# Replacing residues in a minibinder against tRNA-intron lyase

The target was tRNA-intron lyase from Microsporidia, possibly a single domain of it.

Target sequence: MGTHQEKREVLRRMFQERGFVVGDGLKYGVDLLLYTDCPSKVHSRYGILIDRRHTLLDIVGVQRTCASVNKALVVVFFDGLDVQMVSAERMELSGGGDRSLAARSPGT

Starting binder: SLFELFKLSFPLPGADPDDPSESLELTPLPPESEEEIRQMSRAELLRRAMRVVRRAVRNWFPGESEEEKERRVRLARRQVERSLREYLRRR

The two are predicted to dock like this:
């Protein structure tokens, strides 16, 4: 209870220190949204999800929601004082199915 | 902005391993600056990437045996090592 809220606050400060504007992500099933500028000028770039015993399918579901509105998903693991982050994107294979062409970057 | 390292691919449970449209791609996002990351050894970068992999495997596949999870970690390690070789060649 307080642990999740504490994790949210740690991340909020960390991202604010990196120059992001931080908003609430509940509408998209994530904990935080990151904006690279004033929210009145830009859409949020990232959805931040604190891992809470999610299954892979849960992560995929959240990622699909984020992708539908052009947001990259970032999953965060806390290990004591360490914060481990990973962006997650579903692989897309348009027109081919060739695995050698699978390198993709997240959207903006 | 968030600095992205290299990508690695996690096949979904039950996916055909030969059909990557059923995969989740993960990209570690280190807290350090890009300049600090450029100074890290291959071994340190590998350790950091594998910490993320192990956490994801431990948390996201609760129905799998420990042997199945270890297989996922071994396969991911091979991907990470190949991706690191390419990254370091360009760095």
């Amino acid at each position: 209870m307080g642990t999740h809220q504490e994790k949210r606050e740690v991340l909020r400060r960390m991202f604010q220190e990196r120059g992001f504007v931080v908003g609430d992500g509940l509408k998209y099933g994530v904990d935080l949204l990151l904006y690279t500028d004033c929210p009145s000028k830009v859409h949020s770039r990232y959805g931040i999800l604190i891992d809470r015993r999610h299954t892979l399918l849960d992560i995929v579901g959240v990622q699909r929601t984020c992708a539908s509105v052009n947001k990259a998903l970032v999953v965060v693991f806390f290990d004591g004082l360490d914060v481990q982050m990973v962006s997650a994107e579903r692989m897309e294979l348009s027109g081919g199915g060739d695995r050698s062409l699978a390198a993709r970057s997240p959207g903006t | 902005s968030l600095f992205e390292l290299f990508k690695l691919s996690f096949p979904l449970p039950g996916a055909d391993p030969d059909d990557p449209s059923e995969s989740l791609e993960l990209t570690p996002l280190p807290p350090e600056s890009e300049e600090e990351i450029r100074q890290m050894s291959r071994a340190e970068l590998l350790r950091r990437a594998m910490r993320v992999v192990r956490r994801a495997v431990r948390n996201w596949f609760p129905g799998e045996s420990e042997e199945e999870k270890e297989r996922r970690v071994r396969l991911a390690r091979r991907q990470v090592e190949r991706s690191l070789r390419e990254y370091l060649r360009r760095r």

All structures and outcomes here were computed predictions, not measurements.

## Step 1

Three binder replacements came together: serine 1 to alanine, aspartate 18 to leucine and arginine 55 to lysine. Ser1 had grazed target Phe20, Asp18 had no stable partner, and Arg55 had rested on target Phe77 while hydrogen-bonding to the Phe78 backbone.

Set against the start, the variant was predicted to be an equivalent binder and was not kept. Lys55 retained the packing without the hydrogen bond, suggesting that bond was dispensable.

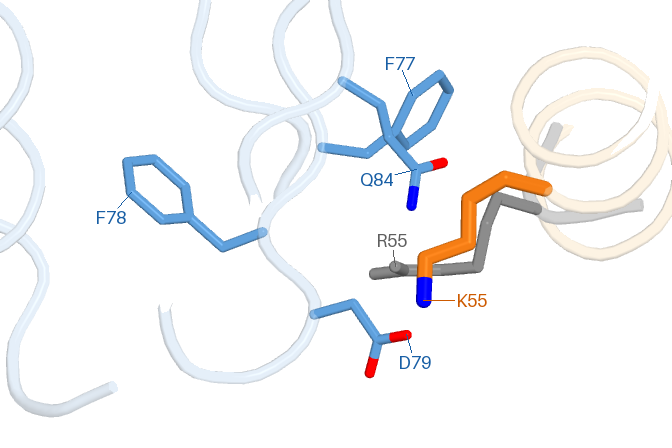
Arginine 55 (gray) to lysine (orange), with target Phe77, Phe78, Asp79 and Gln84 in blue. Dashes in these pictures mark polar contacts in a single prediction; the description keeps to bonds found in a majority of the models.

## Step 2

This step changed serine 1 to valine, leucine 29 to threonine and arginine 51 to histidine. Ser1 had brushed target Phe20. Leu29 had touched target Val74, Met85, Val86 and Ser87, while Arg51 had salt-bridged target Asp79 and Asp82 and leaned on Gln84.

The trio did not move predicted binding and was dropped. Thr29 held only a backbone hydrogen bond to target Met85, and His51 lost both salt bridges, so the missing contacts probably contributed little.

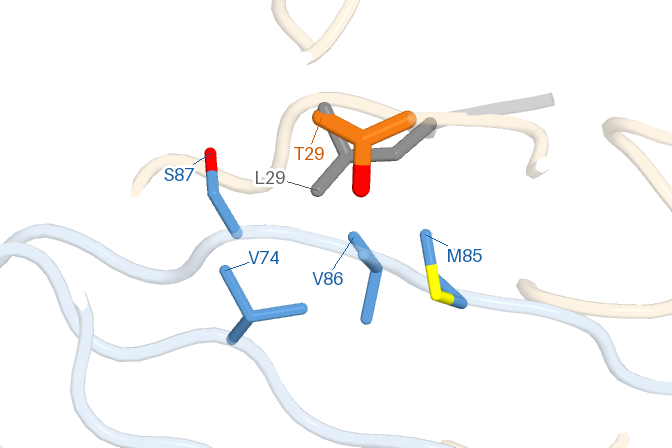
Leucine 29 to threonine, with target Val74, Met85, Val86 and Ser87.

## Step 3

Leucine 29 to histidine, alone, altered the loop residue lying against target Val74 and Met85 through Ser87.

In sum, the prediction was a neutral change, leaving the start as the current lead. His29 gave up target Val74, hydrogen-bonded to Ser87 and preserved the backbone bond to Met85. That bond needs no particular side chain, which may explain the tolerance.

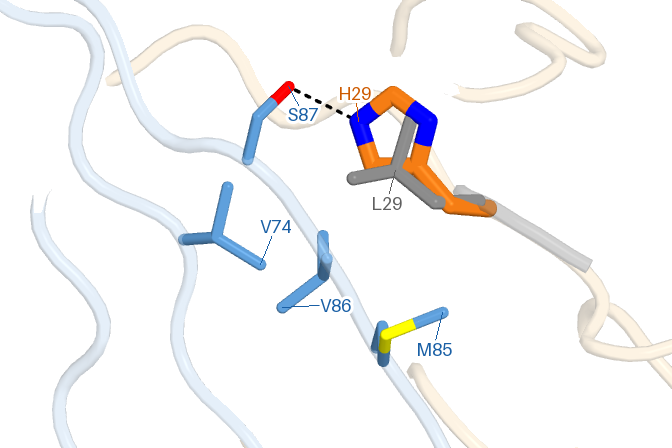
Leucine 29 to histidine, with target Val74, Met85, Val86 and Ser87.

## Step 4

Next came leucine 2 to methionine, leucine 24 to isoleucine and leucine 29 to isoleucine. Leu2 had contacted target Phe20 and Tyr46; Leu24, target Leu56, Ala88 and Glu89; and Leu29, the same patch as before.

In this binder, the replacements did not alter predicted binding and were set aside. Met2 reached target Phe15, Tyr46 and Val74, Ile24 kept only target Leu56, and Ile29 lost target Val86. All three stayed hydrophobic, which perhaps sufficed.

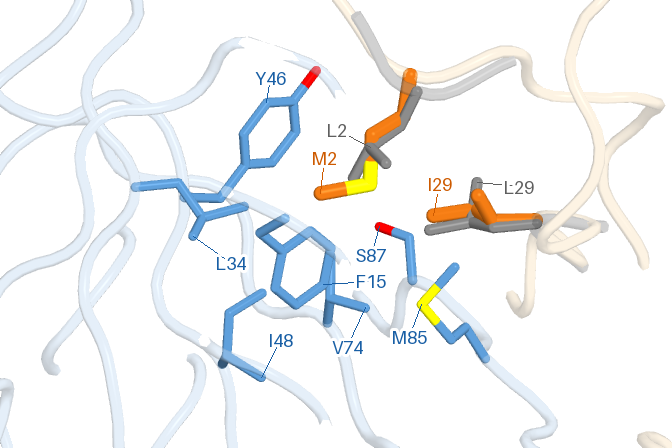
Leucine 29 to isoleucine and leucine 2 to methionine, with target residues including Phe15, Tyr46, Val74 and Met85.

## Step 5

Lysine 7 to leucine changed a residue in the binder's first strand that had only skimmed target Glu89.

In the model, this appeared to leave the binder worse at binding, so lysine stayed. Leu7 found no lasting contact, and packing shifted elsewhere, with binder Leu2 losing target Phe20 and binder Trp60 losing target Val75. A positive charge near the acidic Glu89 may have helped, though the contact was faint.

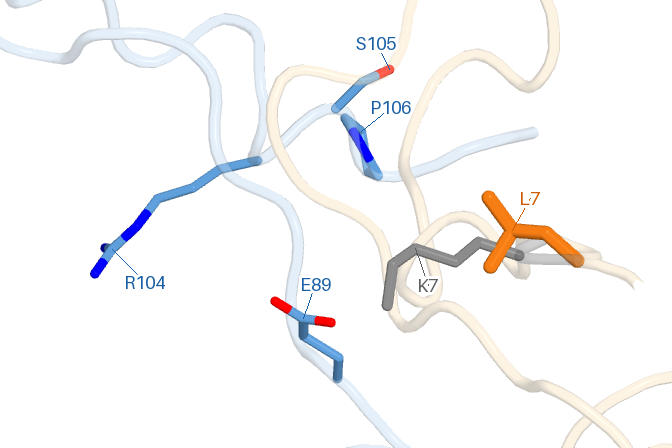
Lysine 7 to leucine, with target Glu89, Arg104, Ser105 and Pro106.

## Step 6

Leucine 24 to glutamate altered the binder's second strand, where the leucine had nestled against target Leu56, Ala88 and Glu89.

Set against the current lead, this was predicted to be a far weaker binder and was discarded. It could not be placed reliably on the target, so its contacts were unknown. Plausibly, a negative charge was costly beside hydrophobic side chains and another glutamate.

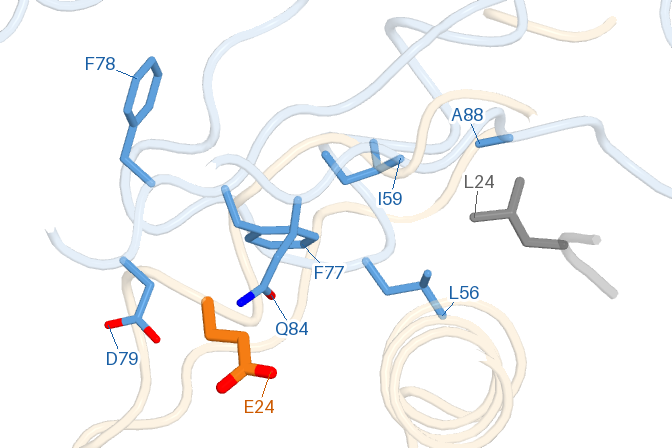
Leucine 24 to glutamate, overlaid on the earlier design's pose, with target residues including Leu56, Ile59 and Ala88.

## Step 7

Farther along that strand, proline 28 to isoleucine replaced a residue in glancing contact with target Met85 and Val86.

The replacement was worth a look because it improved predicted binding, and it entered the current lead. The contacts did not explain why: Ile28 touched the same pair just as lightly, and binder Val52 lost target Val86. Isoleucine favors strand geometry more than proline does, so it may have steadied the backbone.

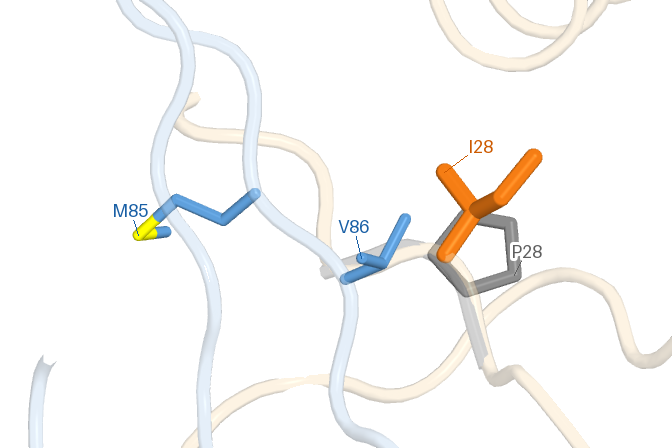
Proline 28 to isoleucine, with target Met85 and Val86.

## Step 8

This step combined serine 23 to aspartate, isoleucine 28 to arginine and arginine 55 to methionine. Ser23 had grazed target Glu89 through Met91, Ile28 had grazed target Met85 and Val86, and Arg55 had engaged target Phe77 and Phe78.

The computed verdict was a setback, and none was kept. Asp23 made a backbone bond with target Met91, Arg28 hydrogen-bonded to target Gln84, and Met55 lay against target Phe77, Asp79 and Gln84. Losing Ile28 was a plausible cause, but was not isolated.

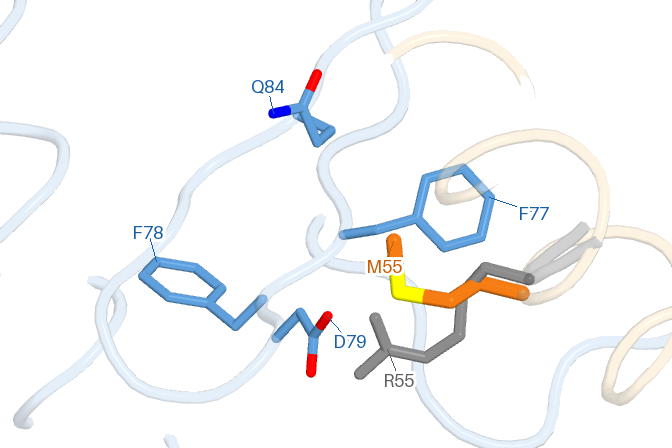
Arginine 55 to methionine, with target Phe77, Phe78, Asp79 and Gln84.

## Step 9

The replacements were leucine 24 to tyrosine, leucine 29 to isoleucine and phenylalanine 61 to leucine. Leu24 had met target Leu56, Ala88 and Glu89; Leu29, target Val74 and Met85 through Ser87; and Phe61, target Leu56.

Together they boosted predicted binding, and the variant became the current lead. Tyr24 left target Leu56, spread across Val60, Gln63 and Ala88 through Arg90, and hydrogen-bonded to Gln63. Ile29 kept target Val74 and Met85, and Leu61 stayed on target Leu56. Tyrosine's ring and hydroxyl may have suited this partly polar patch, although no single replacement could be credited.

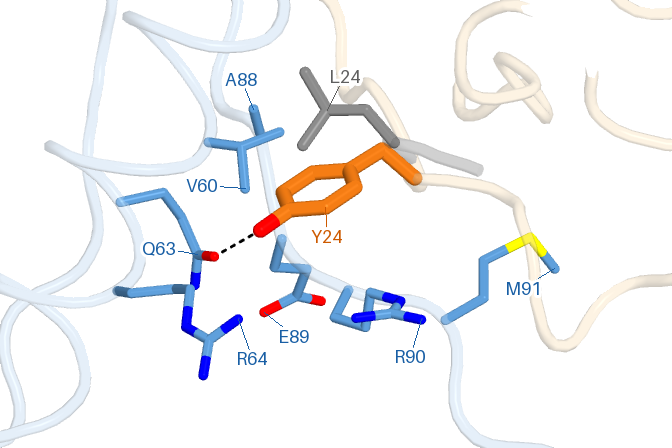
Leucine 24 to tyrosine, with target residues including Val60, Gln63, Ala88, Glu89 and Arg90.

## Step 10

Glutamate 25 to aspartate accompanied arginine 51 to proline and valine 52 to alanine. Glu25 had paired backbones with target Glu89 and touched Met91. In the binder's second helix, Arg51 had contacted target Gln84, and Val52 target Phe77, Gln84 and Val86.

The modelled binder appeared worse at binding, so the current lead stood. Asp25 and Pro51 preserved their predecessors' contacts, while Ala52 traded its packing for a backbone hydrogen bond to target Gln84. Proline may have strained the helix, or alanine may have been too small.

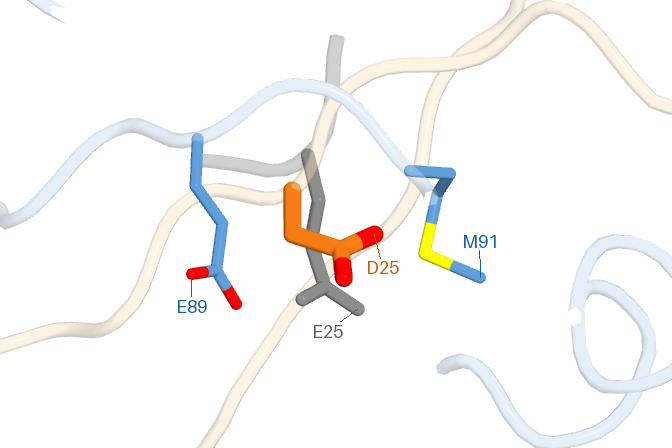
Glutamate 25 to aspartate, with target Glu89 and Met91.

## Step 11

This step changed serine 21 to valine, isoleucine 28 to tryptophan and isoleucine 29 to leucine. Ser21 had rested on target Leu93, Ile28 had brushed target Met85 and Val86, and Ile29 had contacted target Val74 and Met85.

Against the current lead, the variant was a weaker predicted binder and was dropped. Val21 lost its contact, Trp28 hydrogen-bonded to target Gln84, and Leu29 regained target Val86 and Ser87. Binder Leu26 and Val52 both left target Val86. As in step 8, removing Ile28 was a possible cause.

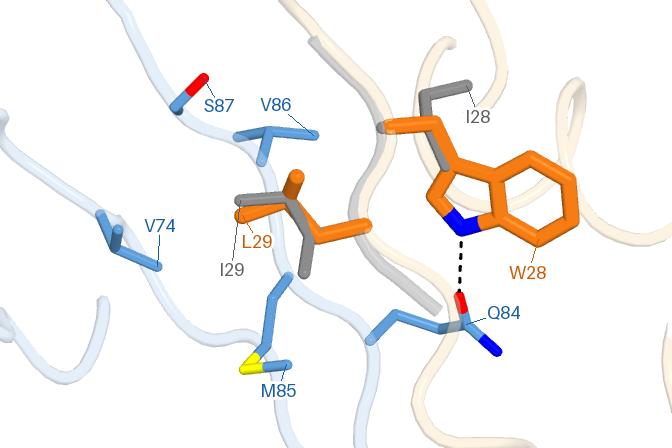
Isoleucine 29 to leucine and isoleucine 28 to tryptophan, with target Val74 and Gln84 through Ser87.

## Step 12

Leucine 26 to isoleucine came with isoleucine 37 to valine and asparagine 59 to arginine. Leu26 had touched target Val86 and Ala88, Ile37 had no regular target contact, and Asn59 had hydrogen-bonded to target Asp51 while resting on Phe77.

The combination left predicted binding unmoved and was not adopted. Ile26 kept only target Val86, and Val37 remained unengaged. Arg59 salt-bridged target Asp51 but approached the positive target Arg53, so gains and losses may have cancelled.

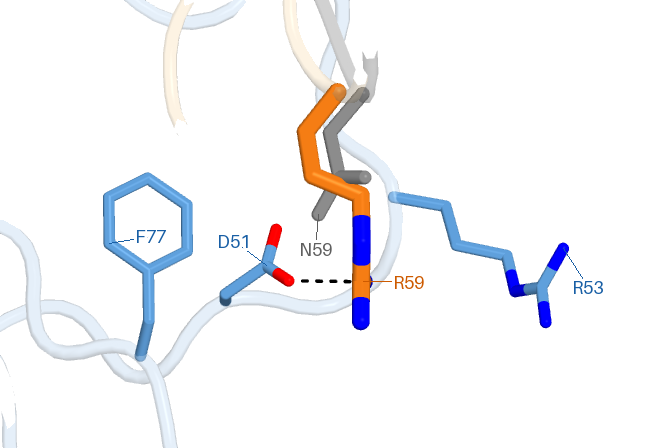
Asparagine 59 to arginine, with target Asp51, Arg53 and Phe77.

## Step 13

Next were serine 9 to proline, glutamate 25 to arginine and asparagine 59 to arginine. Ser9 had skimmed target Met91, Glu25 had sat near the like-charged target Glu89, and Asn59 had met target Asp51 and Phe77.

Overall, the prediction was neutral, and nothing was carried forward. Pro9 remained peripheral, while Arg25 and Arg59 formed salt bridges with target Glu89 and Asp51, respectively. Water competes for charged groups, which may have limited the benefit.

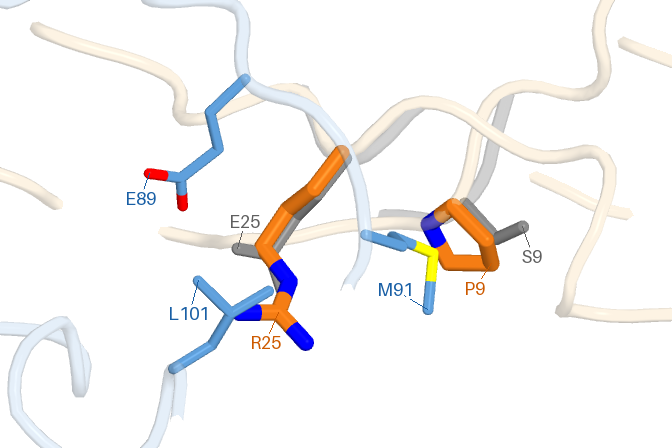
Glutamate 25 to arginine and serine 9 to proline, with target Glu89, Met91 and Leu101.

## Step 14

Glutamate 25 to arginine was then made alone. The glutamate had paired backbones with target Glu89 and leaned on Met91.

In this binder, reversing the charge did not alter computed binding, and glutamate stayed. Arg25 kept the backbone bond and gained packing and a salt bridge with target Glu89, but lost Met91. Backbone pairing probably mattered more than charge.

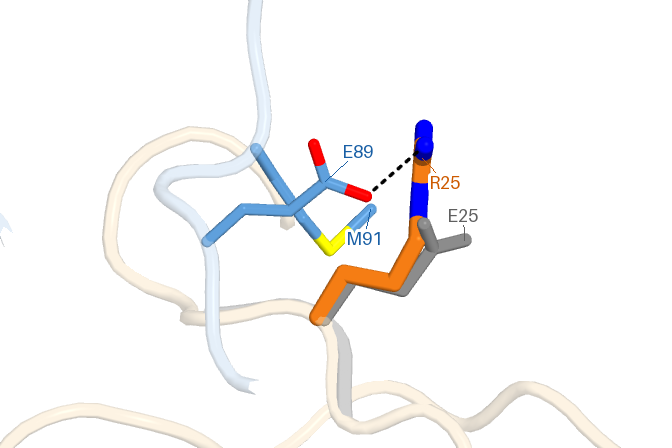
Glutamate 25 to arginine, with target Glu89 and Met91.

## Step 15

Asparagine 59 to arginine, also alone, replaced the helix residue contacting target Asp51 and Phe77.

In the model, the binder appeared no better or worse at binding, so asparagine stayed. Arg59 retained target Phe77, salt-bridged Asp51 and hydrogen-bonded to the target's Arg52 backbone. Immobilizing a long, flexible side chain may have offset those gains.

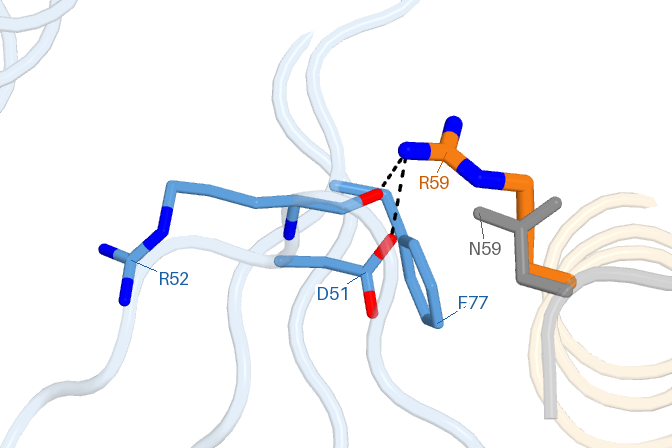
Asparagine 59 to arginine, with target Asp51, Arg52 and Phe77.

## Step 16

Arginine 55 to proline changed the helix residue that had lain against target Phe77 and bonded to the Phe78 backbone.

The variant was predicted to bind about as well as the current lead, which was retained. Pro55 still touched target Phe77, again suggesting the hydrogen bond was optional. New contacts elsewhere, including a salt bridge from binder Glu22 to target Arg90, may have masked a cost to the helix.

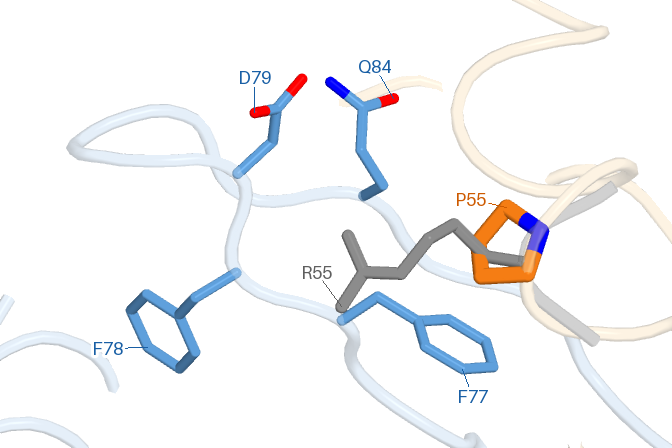
Arginine 55 to proline, with target Phe77, Phe78, Asp79 and Gln84.

## Step 17

Three loop replacements followed: leucine 12 to phenylalanine, isoleucine 29 to valine and glutamate 32 to lysine. Leu12 had touched target Leu56, Ile29 target Val74 and Met85, and Glu32, faintly, target Arg18.

They did not shift predicted binding and were not kept. Phe12 stayed on target Leu56, Val29 held target Met85 while swapping Val74 for Val86, and Lys32 had no stable partner. Similar hydrophobic coverage probably explained the tie.

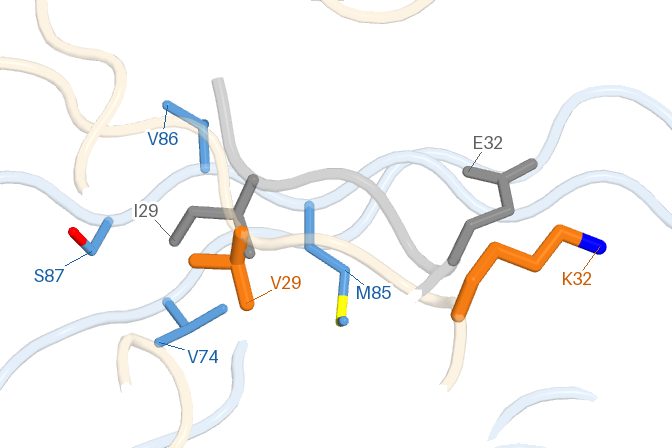
Isoleucine 29 to valine and glutamate 32 to lysine, with target Val74 and Met85 through Ser87.

## The resulting design

The best design came from step 9 and was predicted to bind far better than the start, with a confidently modelled interface. It carried leucine 24 to tyrosine, proline 28 to isoleucine, leucine 29 to isoleucine and phenylalanine 61 to leucine.

Final binder: SLFELFKLSFPLPGADPDDPSESYELTIIPPESEEEIRQMSRAELLRRAMRVVRRAVRNWLPGESEEEKERRVRLARRQVERSLREYLRRR

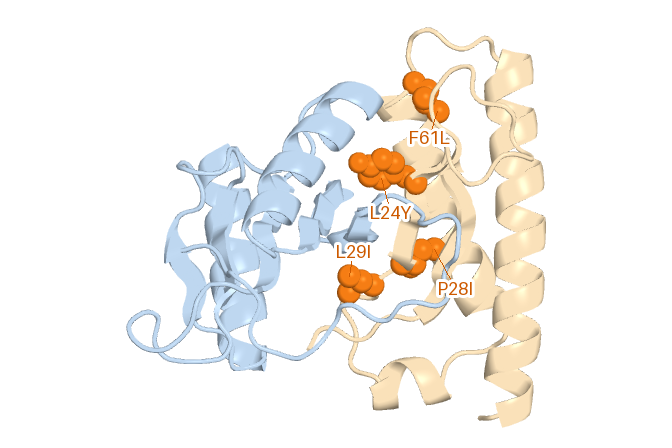
The final complex, with the target pale blue, the binder pale orange and side chains differing from the start as orange spheres.

## What this target wants

The predictions favored a binder strand and adjoining loop whose residues 23, 25, 27 and 29 paired backbones with target Met91, Glu89, Ser87 and Met85. Along it, they favored isoleucine at 28, the only gain isolated, and a bulky uncharged residue at 24, with tyrosine in the best combination. Position 29 tolerated varied side chains.

Hydrophobic packing completed the modelled interface. Binder Phe10, Leu12, Pro13, Trp60 and Leu61 surrounded target Leu56, while binder Val52, Arg55, Ala56, Asn59 and Trp60 covered target Phe77. Trp60 bridged both patches, though it was never replaced.

The predictions argued against glutamate at binder position 24 and leucine at 7. Less certainly, they disfavored replacing Ile28 or combining Pro51 with Ala52. Added salt bridges from positions 25 and 59 brought no predicted gain.